Scientist: The target is a thioredoxin family protein from a Chloroflexota bacterium: MASVPLKVTLLTLHDCHLCDQARGVIGRLGRERPVVVEETAWDSAEGQLLVQRDGIPFAPAVYIDGSFFAYGRISEGALRRRLGKRDGARRWLPWHRLP

The starting minibinder is: MRWRRVRLKGYRFAGGRQREVTSELRVALLSDDEVLVEVDGRPVRVRIHRVPHRGRERYTLNLQIDDGWEGFIFRSLRELLEQ

Predicted complex (target, then binder):
């Protein structure tokens, strides 16, 4: 069923245990709903702009629909709660009342 | 403006890897979002960020070092005012 995909930006390093954990969390969500994942290297120009802008202290970092969500050890529960709020807001808009 | 010696926990990124560190820093808090940090005897102006963590906030600052950077995480600005 086609719906508006969840856009995830995942800011990562090589050889990064917590980054693998974050990929696991995002991967499990992708089996339940449409997700578009963009991985950005921590040490790339683009990655460092985000690190500096948002004050991210260590990898990984996760952005949901362009908004900074969390860093480090990513909580699947916290992410699912954020997604519940996202989906709820879309349902209250008149053009999003359809099943 | 008062300089303080503080110990902060964080992570050091160098050589493509990150590891946990605790560093003693000389700092002078300028405002809610700026601090001077002494690096090699010189003050460096560093921005303080507030980042979300499970419905609470943490404060962070990132310090450029010769071969990478260090990112520090702390619970309140009072940690920059303790000796």
């Amino acid at each position: 069923m086609a719906s508006v995909p969840l856009k995830v930006t995942l800011l990562t390093l090589h050889d990064c245990h917590l980054c693998d954990q974050a990929r696991g969390v995002i991967g499990r969500l992708g089996r339940e709903r449409p997700v578009v994942v963009e991985e950005t290297a921590w040490d790339s120009a683009e990655g460092q702009l985000l690190v500096q802008r948002d004050g991210i202290p260590f990898a990984p970092a996760v952005y949901i629909d362009g908004s900074f969500f969390a860093y480090g050890r990513i909580s699947e529960g916290a992410l699912r709660r954020r997604l519940g709020k996202r989906d709820g807001a879309r349902r209250w808009l008149p053009w999003h009342r359809l099943p | 403006m008062r300089w303080r010696r503080v110990r902060l926990k964080g992570y050091r990124f160098a050589g493509g890897r990150q590891r946990e560190v605790t560093s003693e820093l000389r700092v002078a808090l300028l405002s809610d979002d700026e601090v001077l940090v002494e690096v090699d005897g010189r003050p460096v102006r560093v921005r303080i960020h507030r980042v979300p963590h499970r419905g609470r906030e943490r404060y962070t600052l990132n310090l450029q070092i010769d071969d990478g950077w260090e990112g520090f995480i702390f619970r309140s600005l009072r940690e920059l005012l303790e000796q």

Colleague: All the structures and binding effects here are computed, not measured, and may be mistaken.

Scientist: Binder Tyr11 rests against target Phe58, and binder Arg58 grazes target Tyr71. Would Y11L/R58W make the binder better?

Colleague: Probably not; it looks worse, so the start remains the baseline. No reliable binding arrangement emerges. Losing an aromatic partner for Phe58 may matter, but either mutation could be responsible.

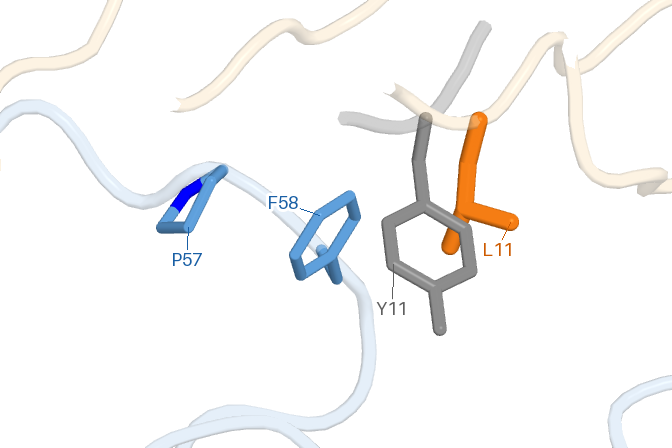
Y11L near target Pro57 and Phe58, with the old side chain gray, the new one orange and target residues blue. Here and below, any dashes link polar atoms that lie close in one sampled model; the text counts only contacts that most of the models share.

Scientist: Binder His49 contacts target Asp54 and Gly55, while binder Trp69 brushes target Trp42, Gln48, Ile56 and Pro57. Would H49R/W69K be preferred over the baseline?

Colleague: No; neither is predicted to bind better, so the baseline stays. Arg49 keeps Gly55 and hydrogen-bonds to target Gln52's backbone, while Lys69 only grazes Gln48. Gains and losses may cancel.

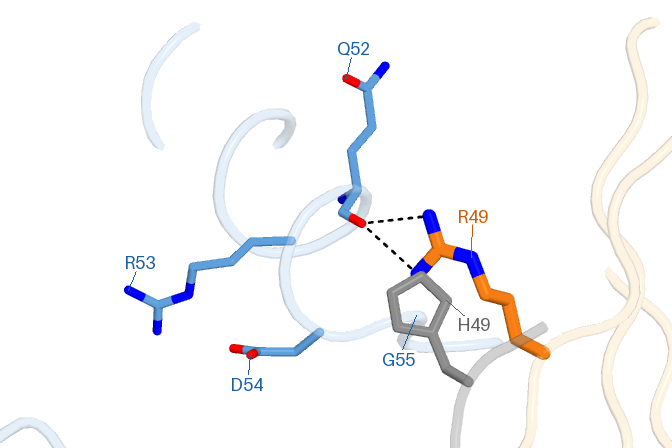
H49R beside target Gln52, Arg53, Asp54 and Gly55.

Scientist: Binder Asn62 hydrogen-bonds to target Ile56's backbone, and binder Ile73 touches target Pro57 and Phe58. Does N62H/I73V hurt binding?

Colleague: No, it is predicted to help greatly and becomes the baseline. His62 keeps that bond, adds one to target Gln52, and nestles against target Val51, Gln52 and Gly55. Val73 retains Pro57, and binder Arg17 gains a salt bridge to target Asp15. A ring that both packs and hydrogen-bonds plausibly helps, though neither mutation is tested alone.

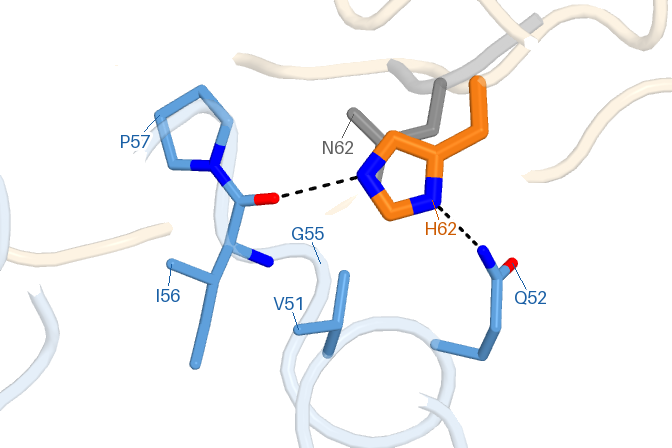
N62H among target Val51, Gln52, Gly55 and Ile56.

Scientist: R17E/H62S replaces that salt-bridging arginine and that histidine. It would impair recognition: true?

Colleague: True, predicted recognition suffers severely, with no convincing complex. Glutamate may repel target Asp15, and serine is probably too small to replace the ring.

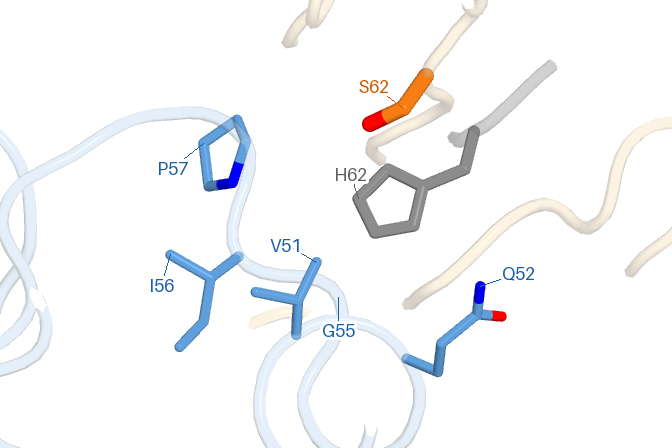
H62S near target Val51, Gln52, Gly55 and Ile56.

Scientist: Binder Phe13 touches target Leu13, Trp42 and Phe58, and binder His62 bonds to target Gln52 and Ile56. Would F13Y/H62Y improve things?

Colleague: Probably not; it looks worse. Tyr13 keeps only Leu13. Tyr62 hydrogen-bonds to Trp42 but loses both histidine bonds, suggesting that the larger ring sits differently.

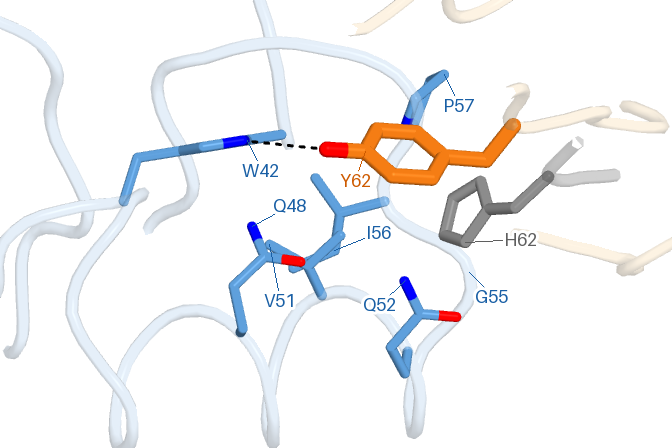
H62Y among target Trp42, Val51, Gln52 and Pro57.

Scientist: Binder Tyr11 meets target Phe58. Binder Trp69 now lies against target Trp42, Val51 and Gln48, hydrogen-bonding to the last. Would Y11E/W69K be preferred?

Colleague: No, the baseline is predicted to bind far better. This candidate has no dependable placement, perhaps because charged side chains replace rings on largely nonpolar surfaces.

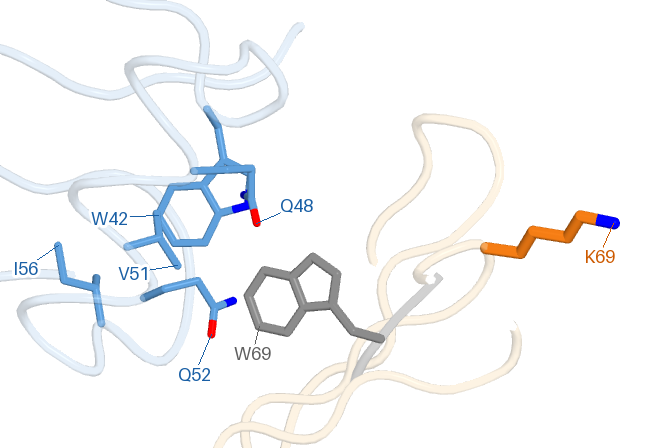
W69K laid onto the baseline's pose, near target Trp42, Gln48 and Val51.

Scientist: Binder His53 touches and hydrogen-bonds to target Tyr71, while Ser76, in a binder loop, has no lasting contact. Does H53F/S76P hurt binding?

Colleague: Yes, predicted binding drops sharply. Phe53 only skims Tyr71, and Pro76 gains no contact. The missing hydrogen bond may explain it, or proline may strain the loop.

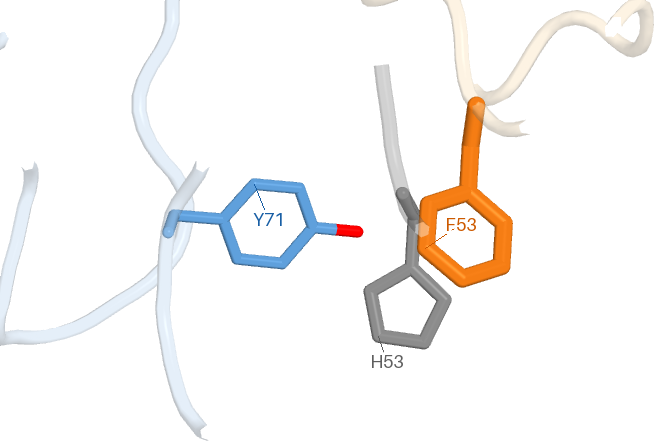
H53F beside target Tyr71.

Scientist: Binder Arg17 pairs with target Asp15, and binder Pro52 sits on target Phe68. R17K/P52L would impair recognition: true?

Colleague: True, in the prediction. Lys17 loses the salt bridge, and Leu52 merely brushes target Phe69. Preserving charge and nonpolar character seems insufficient when the shapes change.

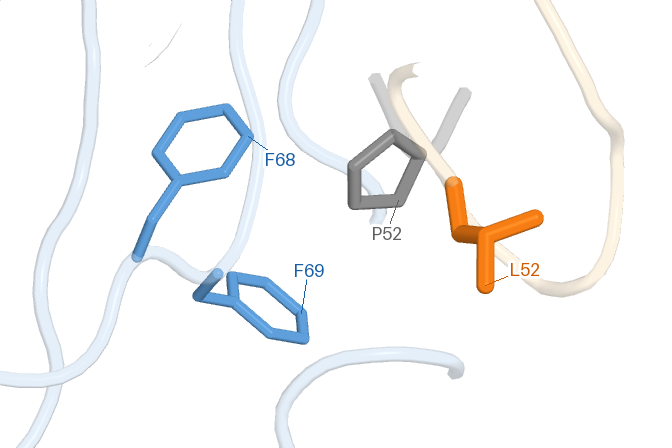
P52L near target Phe68 and Phe69.

Scientist: Binder Val51 contacts target Gly55, Phe68 and Tyr71, and binder His62 holds target Gln52 and Ile56. Would V51Q/H62Y make a better binder?

Colleague: Probably not; it looks much worse, with no trustworthy bound structure. Glutamine may be too polar for that aromatic patch, and tyrosine may again forfeit histidine's bonds.

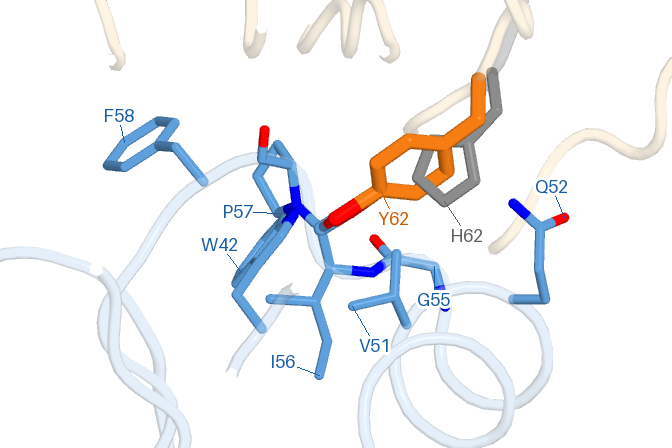
H62Y near target Trp42, Gln52, Gly55 and Ile56.

Scientist: Binder Phe13 covers target Leu13, Trp42 and Phe58, while binder Gly71 hardly reaches target Pro57. Would F13R/G71I beat the baseline?

Colleague: No, the baseline is expected to bind much better. Ile71 meets Pro57, and Arg13 forms a salt bridge with target Asp43 but loses Phe58. The binder's bonds to target Asp15 and Ala59 also vanish, so the losses apparently outweigh the gains.

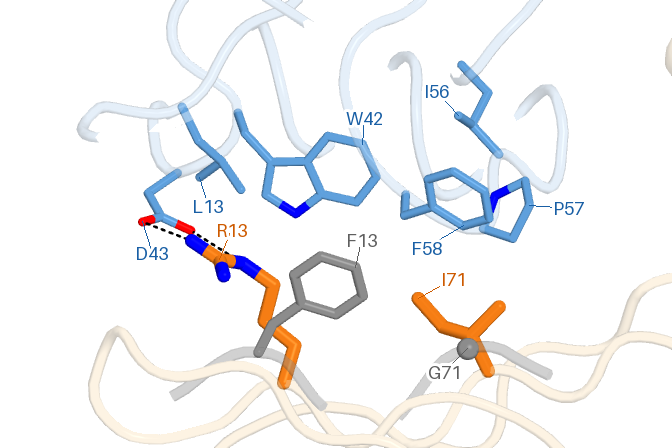
F13R/G71I with target Leu13, Trp42, Asp43, Pro57 and Phe58.

Scientist: Binder Tyr11 leans on target Phe58, and binder Gly71 grazes target Pro57. Does Y11F/G71S hurt binding?

Colleague: No, it is predicted to help, and this candidate becomes the baseline. Phe11 keeps Phe58, while Ser71 contacts Pro57 and hydrogen-bonds to its backbone. Adding a bond with little bulk may be the benefit, though removing tyrosine's hydroxyl could contribute.

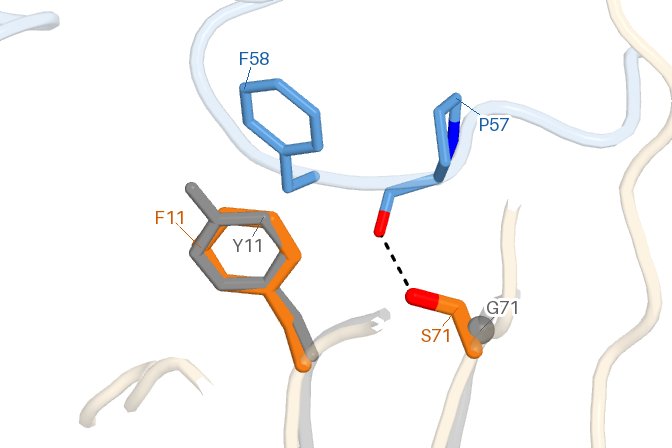
Y11F/G71S beside target Pro57 and Phe58.

Scientist: F13D/R17L changes the binder's ring on target Leu13, Trp42 and Phe58, and its partner for target Asp15. Would that be an improvement?

Colleague: Probably not; it looks far worse. Asp13 makes only a hydrogen bond to Trp42, and Leu17 has no stable contact. One bond seems poor compensation for nonpolar packing and a salt bridge.

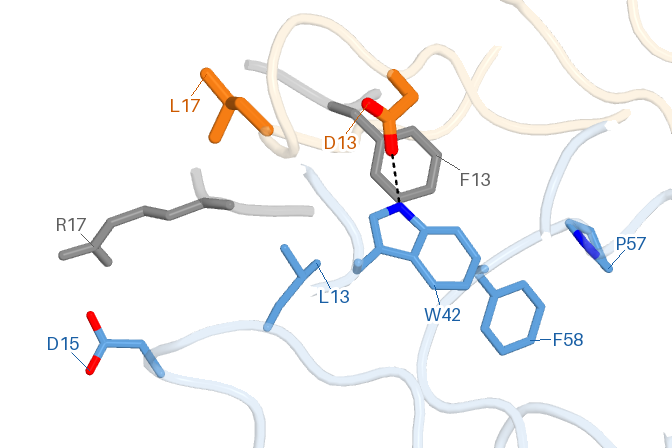
F13D/R17L with target Leu13, Asp15, Trp42 and Phe58.

Scientist: Binder His53 bonds to target Tyr71. Binder Thr60 bonds to target Gly55's backbone and touches target Pro57. Would H53Y/T60V be preferred?

Colleague: No, the baseline binds better in the prediction. Tyr53 disengages, and Val60 keeps only Pro57. Valine matches threonine's shape without its hydroxyl, so lost hydrogen bonds at both positions are a likely cause.

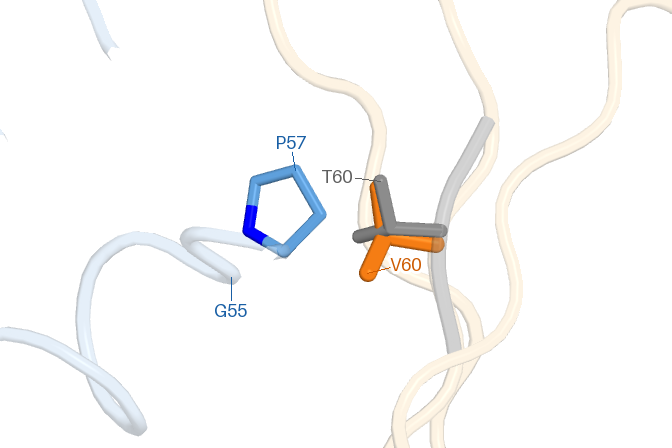
T60V beside target Gly55 and Pro57.

Scientist: Binder Gln18 touches target Leu13 and Ala59, bonding to the latter's backbone. Binder Val51 meets target Gly55, Phe68 and Tyr71. Does Q18K/V51T hurt binding?

Colleague: Yes, the predicted harm is large, and no clear complex emerges. Lysine may not reproduce the amide's bond, and threonine's hydroxyl may suit the aromatic patch poorly.

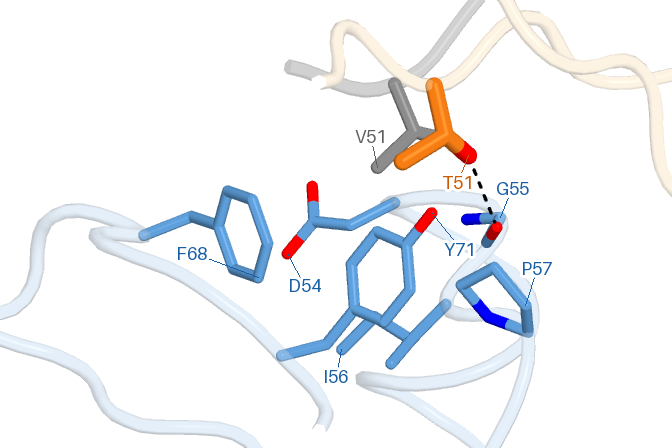
V51T among target Gly55, Phe68 and Tyr71.

Scientist: Binder Phe13 spans target Leu13, Trp42 and Phe58, and binder Pro52 touches target Phe68. F13M/P52I would impair recognition: true?

Colleague: True, modelled recognition falls steeply. Met13 loses Phe58, Ile52 scarcely reaches Phe68, and binder His62 releases target Gln52. The original rings probably supply shapes that these nonpolar replacements lack.

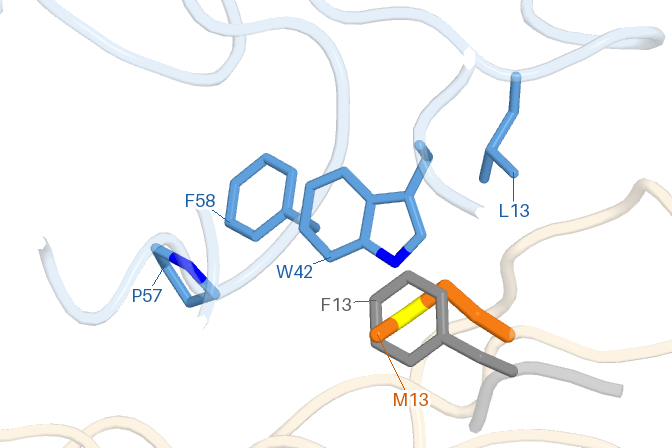
F13M near target Leu13, Trp42 and Phe58.

Scientist: The binder's loop residue Arg54 lies near the similarly charged target Arg73, and binder Thr60 engages target Gly55 and Pro57. Would R54L/T60I make the binder better?

Colleague: Probably not; it looks much worse. Leu54 reaches target Phe69 and Ala70, but Ile60 loses the Gly55 bond, binder His49 its bond to target Gln52, and binder Val51 its contact with target Phe68. That disruption may outweigh any relief from repulsion.

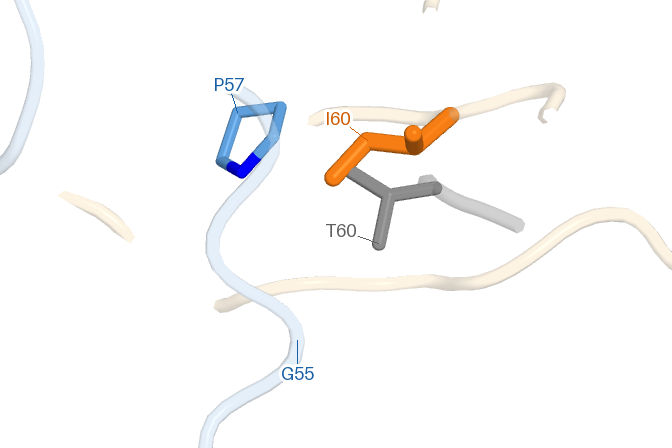
T60I beside target Gly55 and Pro57.

Scientist: F13M/H53F alters the binder's contacts with target Leu13, Trp42 and Phe58, and its bond to target Tyr71. Would this candidate be preferred?

Colleague: No, predicted binding strongly favors the baseline. Met13 retains only Trp42, and Phe53 touches Tyr71 without hydrogen-bonding. Both patches probably loosen.

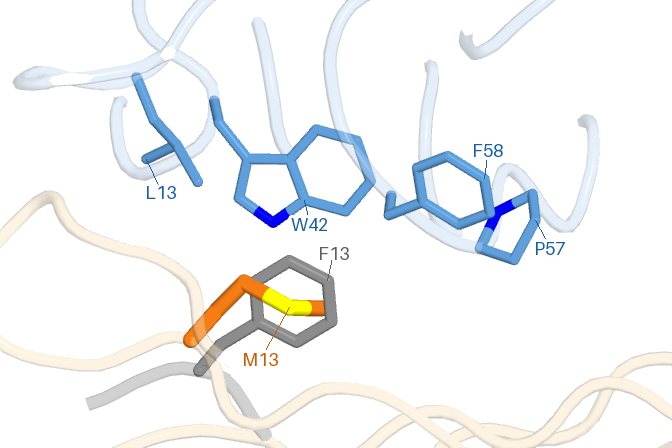
F13M with target Leu13, Trp42, Pro57 and Phe58.

Scientist: Binder Gln18 bonds to target Ala59, and binder His62 to target Gln52 and Ile56. Does Q18V/H62L hurt binding?

Colleague: Yes, it is predicted to hurt badly. Val18 touches target Leu13, and Leu62 meets target Val51, Gln52 and Gly55, but all those hydrogen bonds disappear. Packing alone seems inadequate.

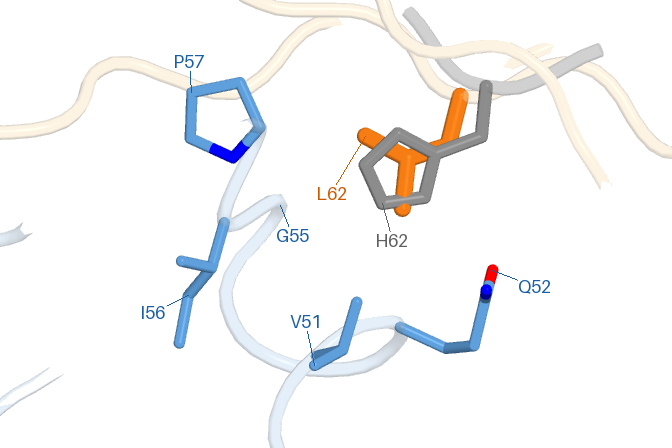
H62L among target Val51, Gln52, Gly55 and Ile56.

Scientist: Binder His49 bonds to target Gln52's backbone and touches target Asp54 and Gly55; binder His53 bonds to target Tyr71. H49L/H53V would impair recognition: true?

Colleague: True, and the computed loss is large. Leu49 touches Gln52 and Gly55, and Val53 touches Tyr71, but neither hydrogen-bonds. Binder His62 also loses its packing, suggesting that these contacts support one another.

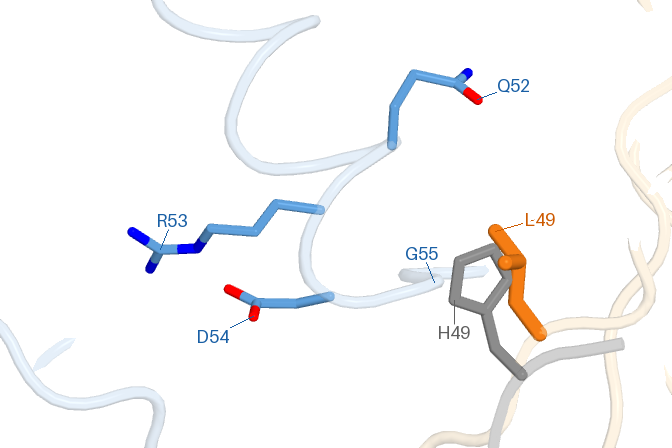
H49L beside target Gln52, Arg53, Asp54 and Gly55.

Scientist: Which design comes out best overall?

Colleague: The one carrying Y11F/N62H/G71S/I73V, which has a confidently modelled interface and is predicted to bind far better than the start: MRWRRVRLKGFRFAGGRQREVTSELRVALLSDDEVLVEVDGRPVRVRIHRVPHRGRERYTLHLQIDDGWESFVFRSLRELLEQ

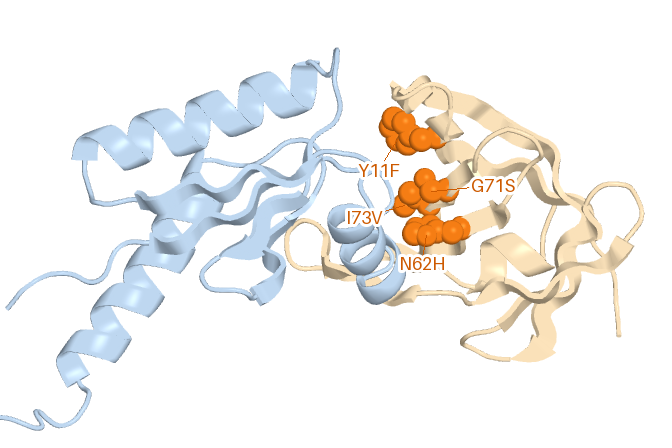
The final complex, with the target pale blue, the binder pale orange and side chains that differ from the start as orange spheres.

Scientist: What does this target want from a binder?

Colleague: The predictions favor strands whose side chains hydrogen-bond to the target's exposed backbone while packing closely. Binder His49, Thr60, His62, Ser71 and Gln18 bond to target Gln52, Gly55, Ile56, Pro57 and Ala59, respectively. Binder His53 adds a bond to target Tyr71, and binder Arg17 a salt bridge to target Asp15.

Around these, they favor aromatic rings at binder positions 11, 13 and 69, covering target Leu13, Trp42, Val51 and Phe58. Compact nonpolar residues suit binder positions 51, 52 and 73, against target Phe68, Tyr71 and Pro57.

They disfavor trading hydrogen-bonding groups for purely nonpolar ones, putting charged or polar groups on the nonpolar patches, and replacing binder Phe13 or His62, even with similar residues. Because the mutations come in pairs, each single-position preference remains an inference.